The target is Arabidopsis thaliana THO complex subunit 6 (THO6): MYGDATNWNEDEYRESILKEREIETRTVFRTAWAPPARISNPDAFVVASSDGTLAFHSLNSLVSQSASFGYSKGQDVMVAEPERVVRAHEGPAYDVKFYGEDEDALLLSCGDDGRVRGWKWREFAESDVSLHLKENHLKPLLELINPQHKGPWGALSPMPEINAMSVDPQSGSVFTAAGDSCAYCWDVESGKIKMTFKGHSDYLHTVVSRSSASQILTGSEDGTARIWDCKTGKCVKVIGSQDKKSRLRVSSMALDGSESWLVCGQGKNLALWNLPASECVQTIPIPAHVQDVMFDEKQILTVGAEPLLRRFDLNGALLSQIHCAPCSVFSISLHPAGVVAVGGYGGIVDVISQFGSHLCTFRSSSL

The starting binder is a nanobody: DVQLVESGGGLVQAGGSLRLSCAASGFTFRSYAMYWGRQAPGKGREWVSGISYSGSSTAYASSVKGRFTISRDNAKNTLYLQMNNLKPEDTALYYCARWLSGTYPFDYWGQGTQVTVSS

The two are predicted to dock like this:
């Protein structure tokens, strides 16, 4: 201890100061709307954060809390209590997906600890959770563990992180994009790797399944996106430039409903591809680094290192631009009813109606 | 251009402690796993420790587990190795390295910093 021989612990004091700063610097990396099997209106969604937690929120509860919260200064953001929170990962939780479409769906998460963990959504959402989740957390039904690698000098890698997941509804396979430059196809029931997709020369940031062609697409720090045959594991197409001076990481990708149109967030650009023609038909400049993209039918939604949700048509015309509360936005989640959740810096989530109005803005409380 | 510059080495008595630093530039440091390795006189290179890009996952060689702690500060682009309870067999040139993939060797490493532990 110290020369004063007291009960006071400097490490506990230091930890309390670091915790206060962590709350202010926390980041939401992913939001996801829960399956609407029993609810016709958007209500339940999950928030994955840099502290490794998954938090379940009810939109109805959030709107009620927001209505009673005093926004006298306009700079204060309500801290909302989640309906449930679990510590899913050691380190950041980067992605969440639902495996299945009804109340029996699995809630899947992945994170920096190189693991995918899964819970039955019904048990996660309906369980009476103790306020003391540190000692009695809900056990995951599923755990997938990235391989460690042997290297030179007798090195053994730490567990490579998992940056993104994709679920193929037809095959029931889960795909992961990993920090070891590989993507993996997992058999959910056995927990074993069915296929390894090796060829990228740097970290993977994103993976998207293309069910109609039995393919996946991966986006990498190496400046390329790749298309892979899921049956053979072979790369069938490389998209993008590997030129060192023009190499821009592919941070996010999305397919439209037909799986014929691909949008790539690459640096400060959106690149729009028609896959049957193997052509980049449009490049849309964005003022900030692109961090997430998605399709809403034939329109492109995007967020990035700025407080804006932008919408474009396939010709690159800006259709709308909505201010968001996070100063840097990492996630877009669109409910079929048109309600959008965005999340980012400060642990802030912003929920936007189908008409562009803000329904609520909050910081998710953590453990 | 990727650069990794180690510092903090020196002469220390057995049982002592040192903290090594590795300053990184020329790449997005927060996006890469980082490693420490060492090379003792007359011996080959030996892996010491590794850390994931966020710092949440770490690994150690059995010879240093419990005595060494790897950490990183992504805001300062700096990798650290806290070495406690040093032994004469820890005497080596210590290198930081960037790990790209489990299928390839380290693609960049620094010049190293000398650690000498006297008995």
């Amino acid at each position: 201890m110290y020369g004063d021989a007291t009960n006071w612990n400097e490490d506990e004091y230091r930890e309390s100061i670091l915790k206060e700063r962590e709350i202010e610097t926390r980041t939401v990396f992913r939001t996801a709307w829960a399956p609407p099997a029993r609810i016709s209106n958007p209500d339940a969604f999950v928030v994955a954060s840099s502290d490794g937690t998954l938090a379940f929120h009810s939109l109805n509860s959030l709107v009620s809390q927001s209505a009673s919260f005093g926004y006298s200064k306009g700079q204060d953001v309500m801290v909302a209590e989640p309906e449930r929170v679990v510590r899913a990962h050691e380190g950041p939780a980067y992605d969440v997906k639902f495996y299945g479409e009804d109340e029996d769906a699995l809630l899947l998460s992945c994170g920096d600890d190189g693991r995918v963990r899964g819970w039955k959504w019904r048990e996660f959402a309906e369980s009476d959770v103790s306020l003391h989740l540190k000692e009695n957390h809900l056990k995951p039904l599923l755990e997938l563990i990235n391989p460690q690698h042997k290297g030179p000098w007798g090195a053994l890698s730490p567990m490579p992180e998992i940056n993104a997941m994709s679920v193929d509804p037809q095959s029931g396979s889960v795909f992961t994009a990993a920090g070891d430059s590989c993507a993996y196809c997992w058999d959910v029931e056995s927990g074993k790797i069915k296929m390894t997709f090796k060829g990228h020369s740097d970290y993977l940031h994103t993976v998207v399944s293309r069910s109609s062609a039995s393919q996946i697409l991966t986006g990498s720090e190496d400046g390329t996106a790749r298309i892979w045959d899921c049956k053979t594991g072979k790369c069938v197409k490389v998209i993008g430039s590997q030129d060192k001076k023009s190499r821009l990481r592919v941070s996010s990708m999305a397919l439209d409903g037909s799986e014929s149109w691909l949008v790539c967030g690459q640096g400060k650009n959106l690149a729009l591809w028609n896959l049957p023609a193997s052509e980049c038909v449009q490049t849309i400049p964005i003022p900030a680094h692109v961090q997430d993209v998605m399709f809403d039918e034939k329109q492109i939604l995007t967020v990035g290192a700025e407080p804006l949700l932008r919408r474009f048509d396939l010709n690159g015309a800006l259709l709308s631009q909505i201010h968001c509360a996070p100063c840097s936005v990492f996630s877009i989640s669109l409910h079929p009813a048109g309600v959008v959740a965005v999340g980012g810096y400060g642990g802030i989530v912003d929920v936007i109606s189908q008409f562009g109005s803000h329904l609520c803005t909050f910081r998710s409380s953590s453990l | 251009d990727v650069q990794l510059v180690e510092s903090g080495g020196g002469l220390v008595q057995a049982g002592g402690s040192l903290r090594l630093s590795c300053a990184a530039s020329g790449f997005t440091f927060r996006s890469y796993a980082m490693y420490w390795g060492r090379q003792a006189p007359g011996k080959g290179r030996e892996w010491v420790s590794g850390i994931s890009y966020s710092g949440s996952s770490t690994a150690y060689a059995s010879s240093v587990k419990g005595r060494f702690t790897i950490s990183r500060d992504n805001a300062k682009n700096t990798l650290y190795l806290q070495m406690n309870n040093l032994k004469p067999e820890d005497t080596a040139l210590y290198y930081c390295a960037r790990w790209l993939s489990g299928t390839y060797p380290f693609d960049y490493w620094g010049q190293g910093t000398q650690v000498t532990v006297s008995s």

The site centres on target residues His149 to Glu161, a stretch offering backbone groups and nonpolar side chains. Nearby lie target Asp112, Asp180, Ser181 and Tyr203. Numbering is sequential along each chain, not by an antibody scheme. All structures and binding effects here are computed, not measured.

## Round 1: positions 30 and 98

After binder edits Arg30 to Ser in CDR1 and Arg98 to Lys in CDR3, predicted binding is as poor as at the start. One edit removes a positive charge and the other preserves one, but neither design has a reliable pose to interpret. Both edits are dropped.

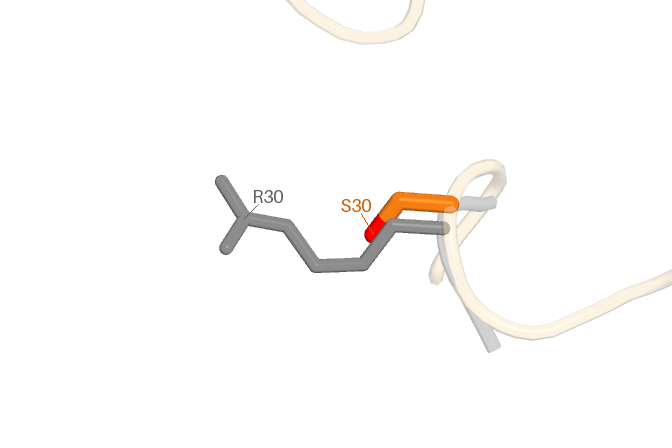
Arg30 to Ser, with the old side chain gray and the new orange; target residues, blue in close-ups, are too distant to appear. Throughout, dashed lines are the polar contacts of just the one model drawn; only those that persist from model to model count as bonds in the text.

## Round 2: positions 30 and 56

Consider Arg30 to Ser with Ser56 to Arg in CDR2. Predicted affinity is neither raised nor lowered. Moving a positive charge between loops still yields no dependable pose, and the starting design stays.

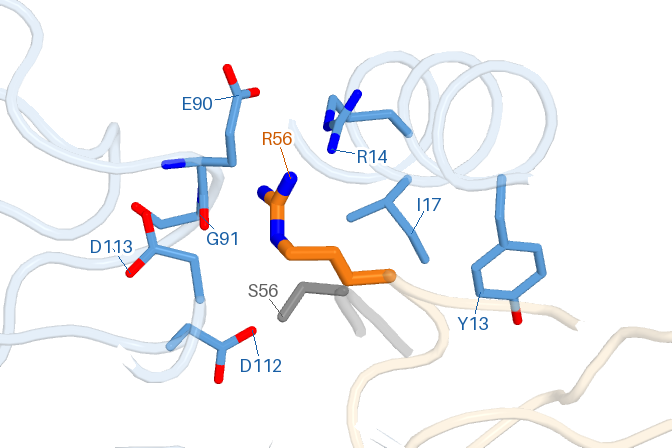
Ser56 to Arg, with target residues including Glu90, Asp112 and Asp113.

## Round 3: positions 30 and 59

With Arg30 to Ser and Ala59 to Tyr in CDR2, the binder is expected to bind as poorly as before. Its placement remains uncertain despite the added aromatic ring. It nevertheless goes forward as the best design so far.

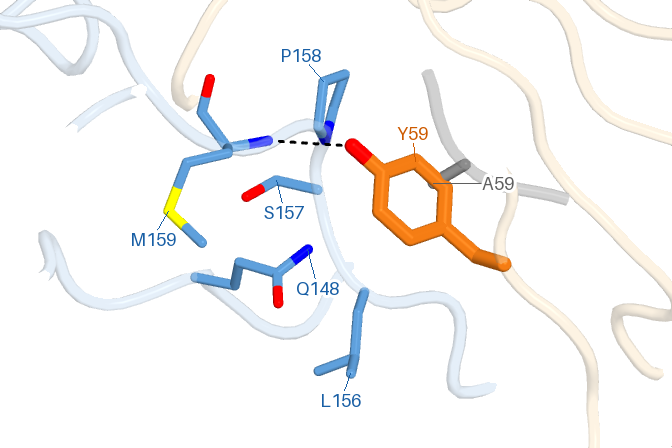
Ala59 to Tyr, with target Gln148 and Leu156 through Met159.

## Round 4: positions 53 and 59

The variant with Tyr53 to Arg and Tyr59 to Ala, both in CDR2, is predicted to bind far more avidly than the best design so far. A credible pose emerges. Binder Arg53 forms salt bridges with target Asp112 and Glu161 and hydrogen bonds with Tyr94 and Asn163, while binder Ala59 grazes target Leu156. Matching an acidic patch plausibly helps, though removing bulk at 59 may contribute. Both edits are kept.

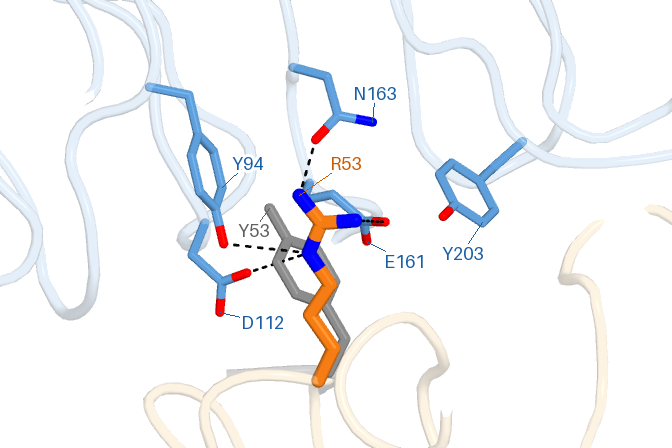
Tyr53 to Arg, the old binder overlaid on the new pose, with target Tyr94, Asp112, Glu161 and Asn163.

## Round 5: positions 52 and 59

Ser52 to Lys in CDR2, with Ala59 to Tyr, makes a weaker predicted binder than the best design so far. Both original residues made only glancing contacts. Lys52 now hydrogen-bonds to the target backbone at Asp112 and Met159, and Tyr59 rests against target Pro158. However, binder Trp47 loses its backbone hydrogen bond with target Trp153, and binder Tyr35 leaves target Ser157. The added bulk may disturb the wider fit. Neither edit stays.

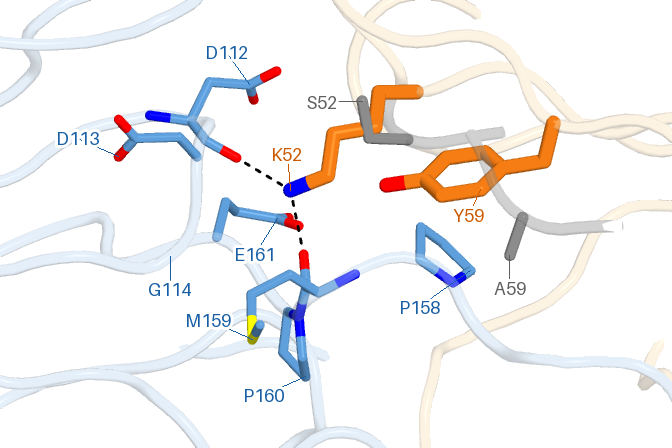
Ser52 to Lys and Ala59 to Tyr, with target Asp112, Pro158 and Met159.

## Round 6: positions 53 and 101

After Arg53 to Tyr and Ser101 to Arg in CDR3, the modelled binder holds on far more loosely than the best design so far. It gives up Arg53's salt bridges and Ser101's fit against target His149, and no reliable pose remains. The new arginine apparently cannot compensate, and both edits are discarded.

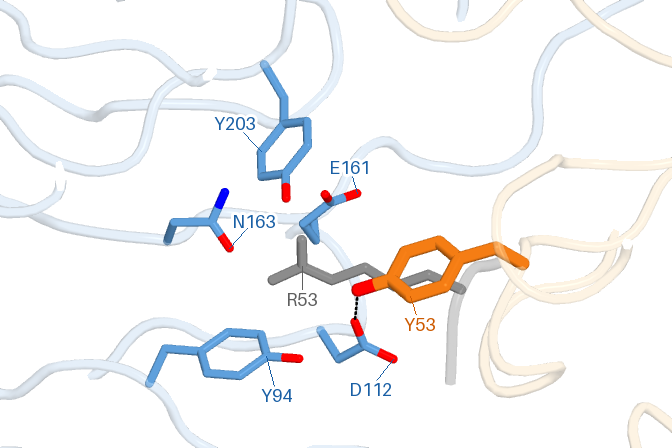
Arg53 to Tyr, with target Tyr94, Asp112 and Glu161.

## Round 7: positions 52, 99 and 108

Consider Ser52 to Ile with the CDR3 edits Trp99 to Leu and Tyr108 to Glu. Predicted affinity falls far below that of the best design so far, and the pose becomes uncertain. Trp99 lay against target His149 through Gly151 and Ser157, whereas binder Ser52 and Tyr108 made little or no steady contact. Losing the broad ring is a plausible but unisolated cause. None is kept.

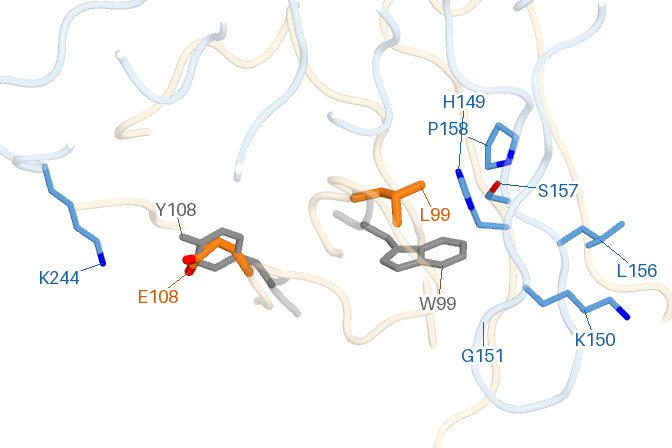
Trp99 to Leu and Tyr108 to Glu, with target residues including His149, Lys150 and Gly151.

## Round 8: positions 53 and 54

With Arg53 to Tyr and Ser54 to Arg, the binder is expected to bind far less readily, and has no settled pose. Binder Ser54 had touched target Pro92 and hydrogen-bonded to Asp112. Shifting the arginine along CDR2 preserves net charge, so geometry seems to matter. The edits are dropped.

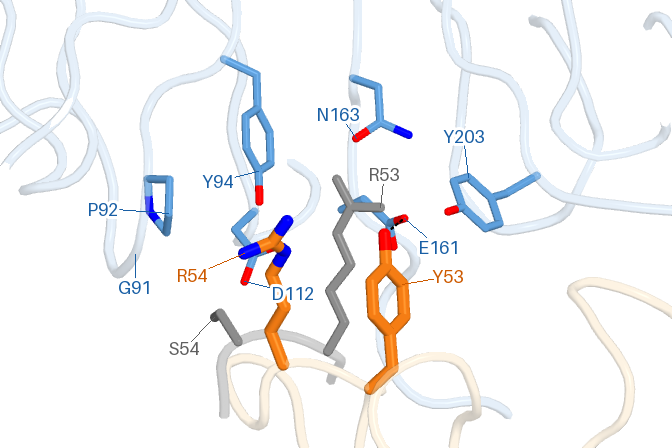
Arg53 to Tyr and Ser54 to Arg, with target Pro92, Asp112 and Glu161.

## Round 9: position 105

The Pro105 to Glu variant, in CDR3, is predicted to bind far more avidly than the best design so far. Either residue only brushes target Pro152, so local contacts do not explain the gain. Replacing a rigid proline may let the loop settle differently.

The pose does shift. Binder Tyr35 gains packing against target Ala155 and Leu156 and a hydrogen bond to the latter's backbone. Binder Ser31 and Tyr32 lose hydrogen bonds to target Tyr203 and Asp202, respectively. The edit is kept.

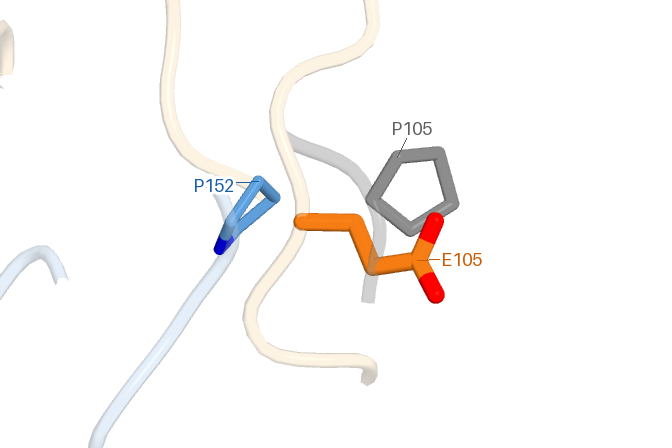
Pro105 to Glu, with target Pro152.

## Round 10: positions 53 and 59

Arg53 to Tyr with Ala59 to Tyr makes a much weaker predicted binder than the best design so far. Tyr53 hydrogen-bonds to target Tyr94 and Asp112, but lacks arginine's salt bridge to Glu161 and bond to the Gly179 backbone. Binder Tyr59 lies against target Pro158 and Met159. These neutral contacts may be poor substitutes for a charge pair. Neither edit stays.

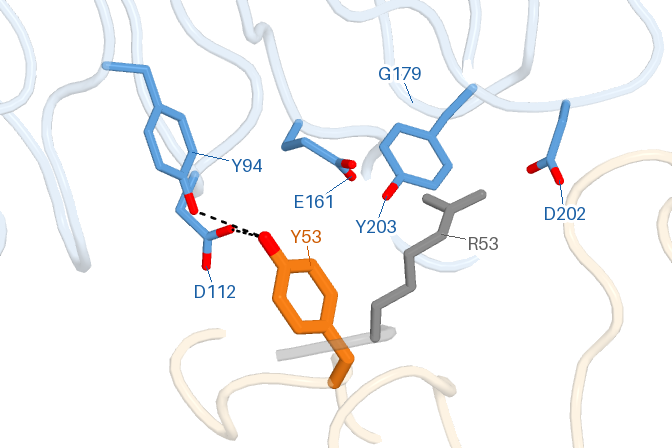
Arg53 to Tyr, with target Tyr94, Asp112, Glu161 and Gly179.

## Round 11: positions 31 and 101

After Ser31 to Lys in CDR1 and Ser101 to Arg, the modelled binder holds on far more loosely than the best design so far. Lys31 and Arg101 form salt bridges with target Glu221 and Glu161, respectively, but the hydrogen bonds from binder Ser101 and Gly102 to target Ser181 disappear. That close fit may be worth more than extra charge pairs. Both edits are discarded.

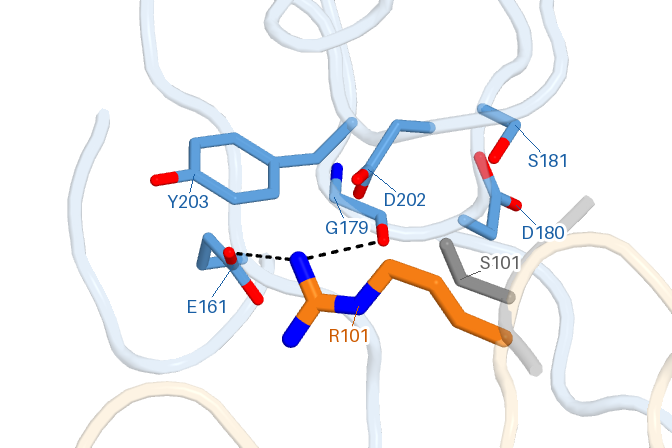
Ser101 to Arg, with target Glu161, Asp180, Ser181 and Tyr203.

## Round 12: positions 31, 53 and 103

Consider Ser31 to Arg, Arg53 to Tyr and, in CDR3, Thr103 to Arg. Against the best design so far, computed affinity drops sharply, with no trustworthy pose. Binder Ser31 and Thr103 had little or no steady contact, and arginines there apparently cannot replace the one paired with target Glu161. None goes forward.

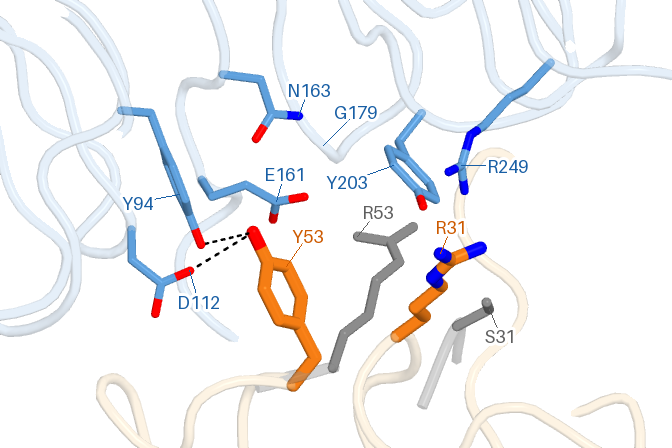
Arg53 to Tyr and Ser31 to Arg, with target Glu161, Tyr203 and Arg249.

## Round 13: positions 33, 57 and 101

With Ala33 to His in CDR1, Ser57 to His in CDR2 and Ser101 to Arg, the binder is expected to bind far less readily and cannot be placed reliably. Ala33 had no steady contact, while Ser57 and Ser101 hydrogen-bonded to target Met159 and Ser181, respectively. Larger side chains may crowd the interface. All are dropped.

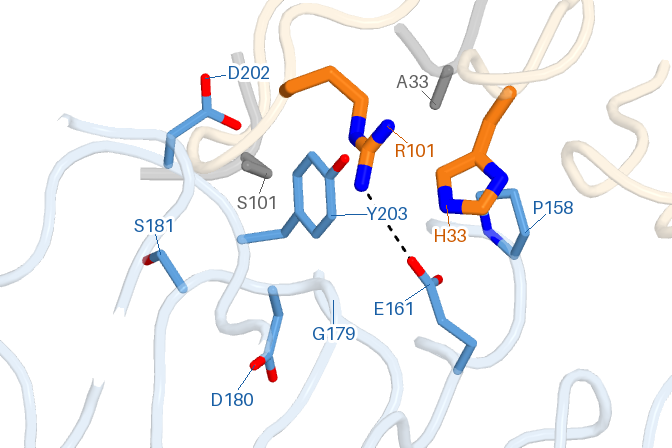
Ser101 to Arg and Ala33 to His, with target Pro158, Asp180 and Ser181.

## Round 14: positions 31, 53 and 105

The variant with Ser31 to Arg, Arg53 to Tyr and Glu105 to Pro is predicted to bind far less avidly than the best design so far. The pose shifts. Binder Arg31 gains a hydrogen bond to target Tyr203, but position 53 loses its salt bridge, and binder Trp47 and Ser57 lose bonds to the target backbone. Undoing round 9 probably contributes. The edits are not kept.

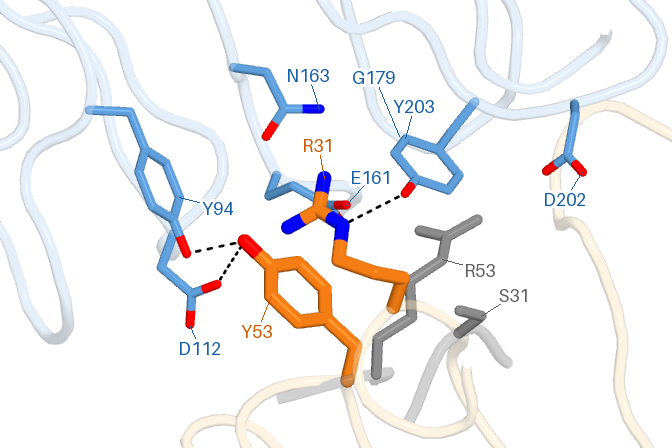
Arg53 to Tyr and Ser31 to Arg, with target Asp112, Glu161 and Tyr203.

## The design and the site

The best design overall comes from round 9 and carries Arg30 to Ser, Tyr53 to Arg and Pro105 to Glu: DVQLVESGGGLVQAGGSLRLSCAASGFTFSSYAMYWGRQAPGKGREWVSGISRSGSSTAYASSVKGRFTISRDNAKNTLYLQMNNLKPEDTALYYCARWLSGTYEFDYWGQGTQVTVSS

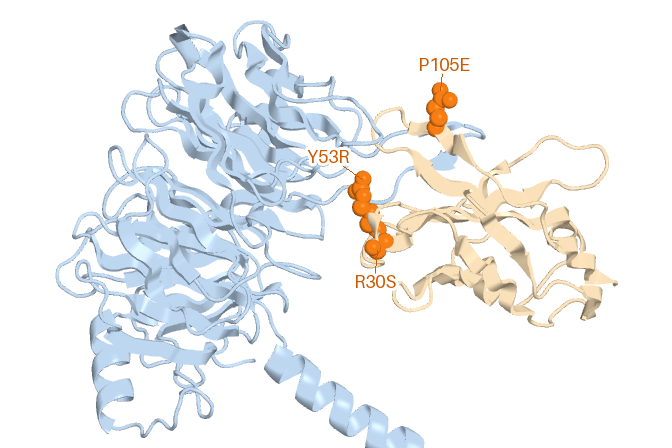
The whole complex, target pale blue and binder pale orange, with side chains that differ from the start as orange spheres.

Its predicted binding is far better than the starting design's, though confidence in the interface is only moderate. Only Pro105 to Glu was tested alone, and Ser30 has no demonstrated benefit.

The predictions favor Arg at binder position 53, paired with target Glu161, and Glu over Pro at 105, probably for loop shape. Small polar residues suit binder positions 54 and 56 (target Asp112), 57 (target Met159) and 101 (target Ser181). Binder aromatics Tyr35, Trp47, Tyr95, Trp99 and Phe106 cover the target stretch from Gly151 to Pro158, and binder Tyr104 meets target His149, Asp180 and Lys198, though of these aromatics only Trp99 was varied.

On the evidence of combined edits, the predictions favor keeping Trp99 and avoiding Tyr at 53, Arg at 101 and extra bulk in CDR2. Positive charge appears useful where it fits precisely, not wherever an acidic target residue is within reach.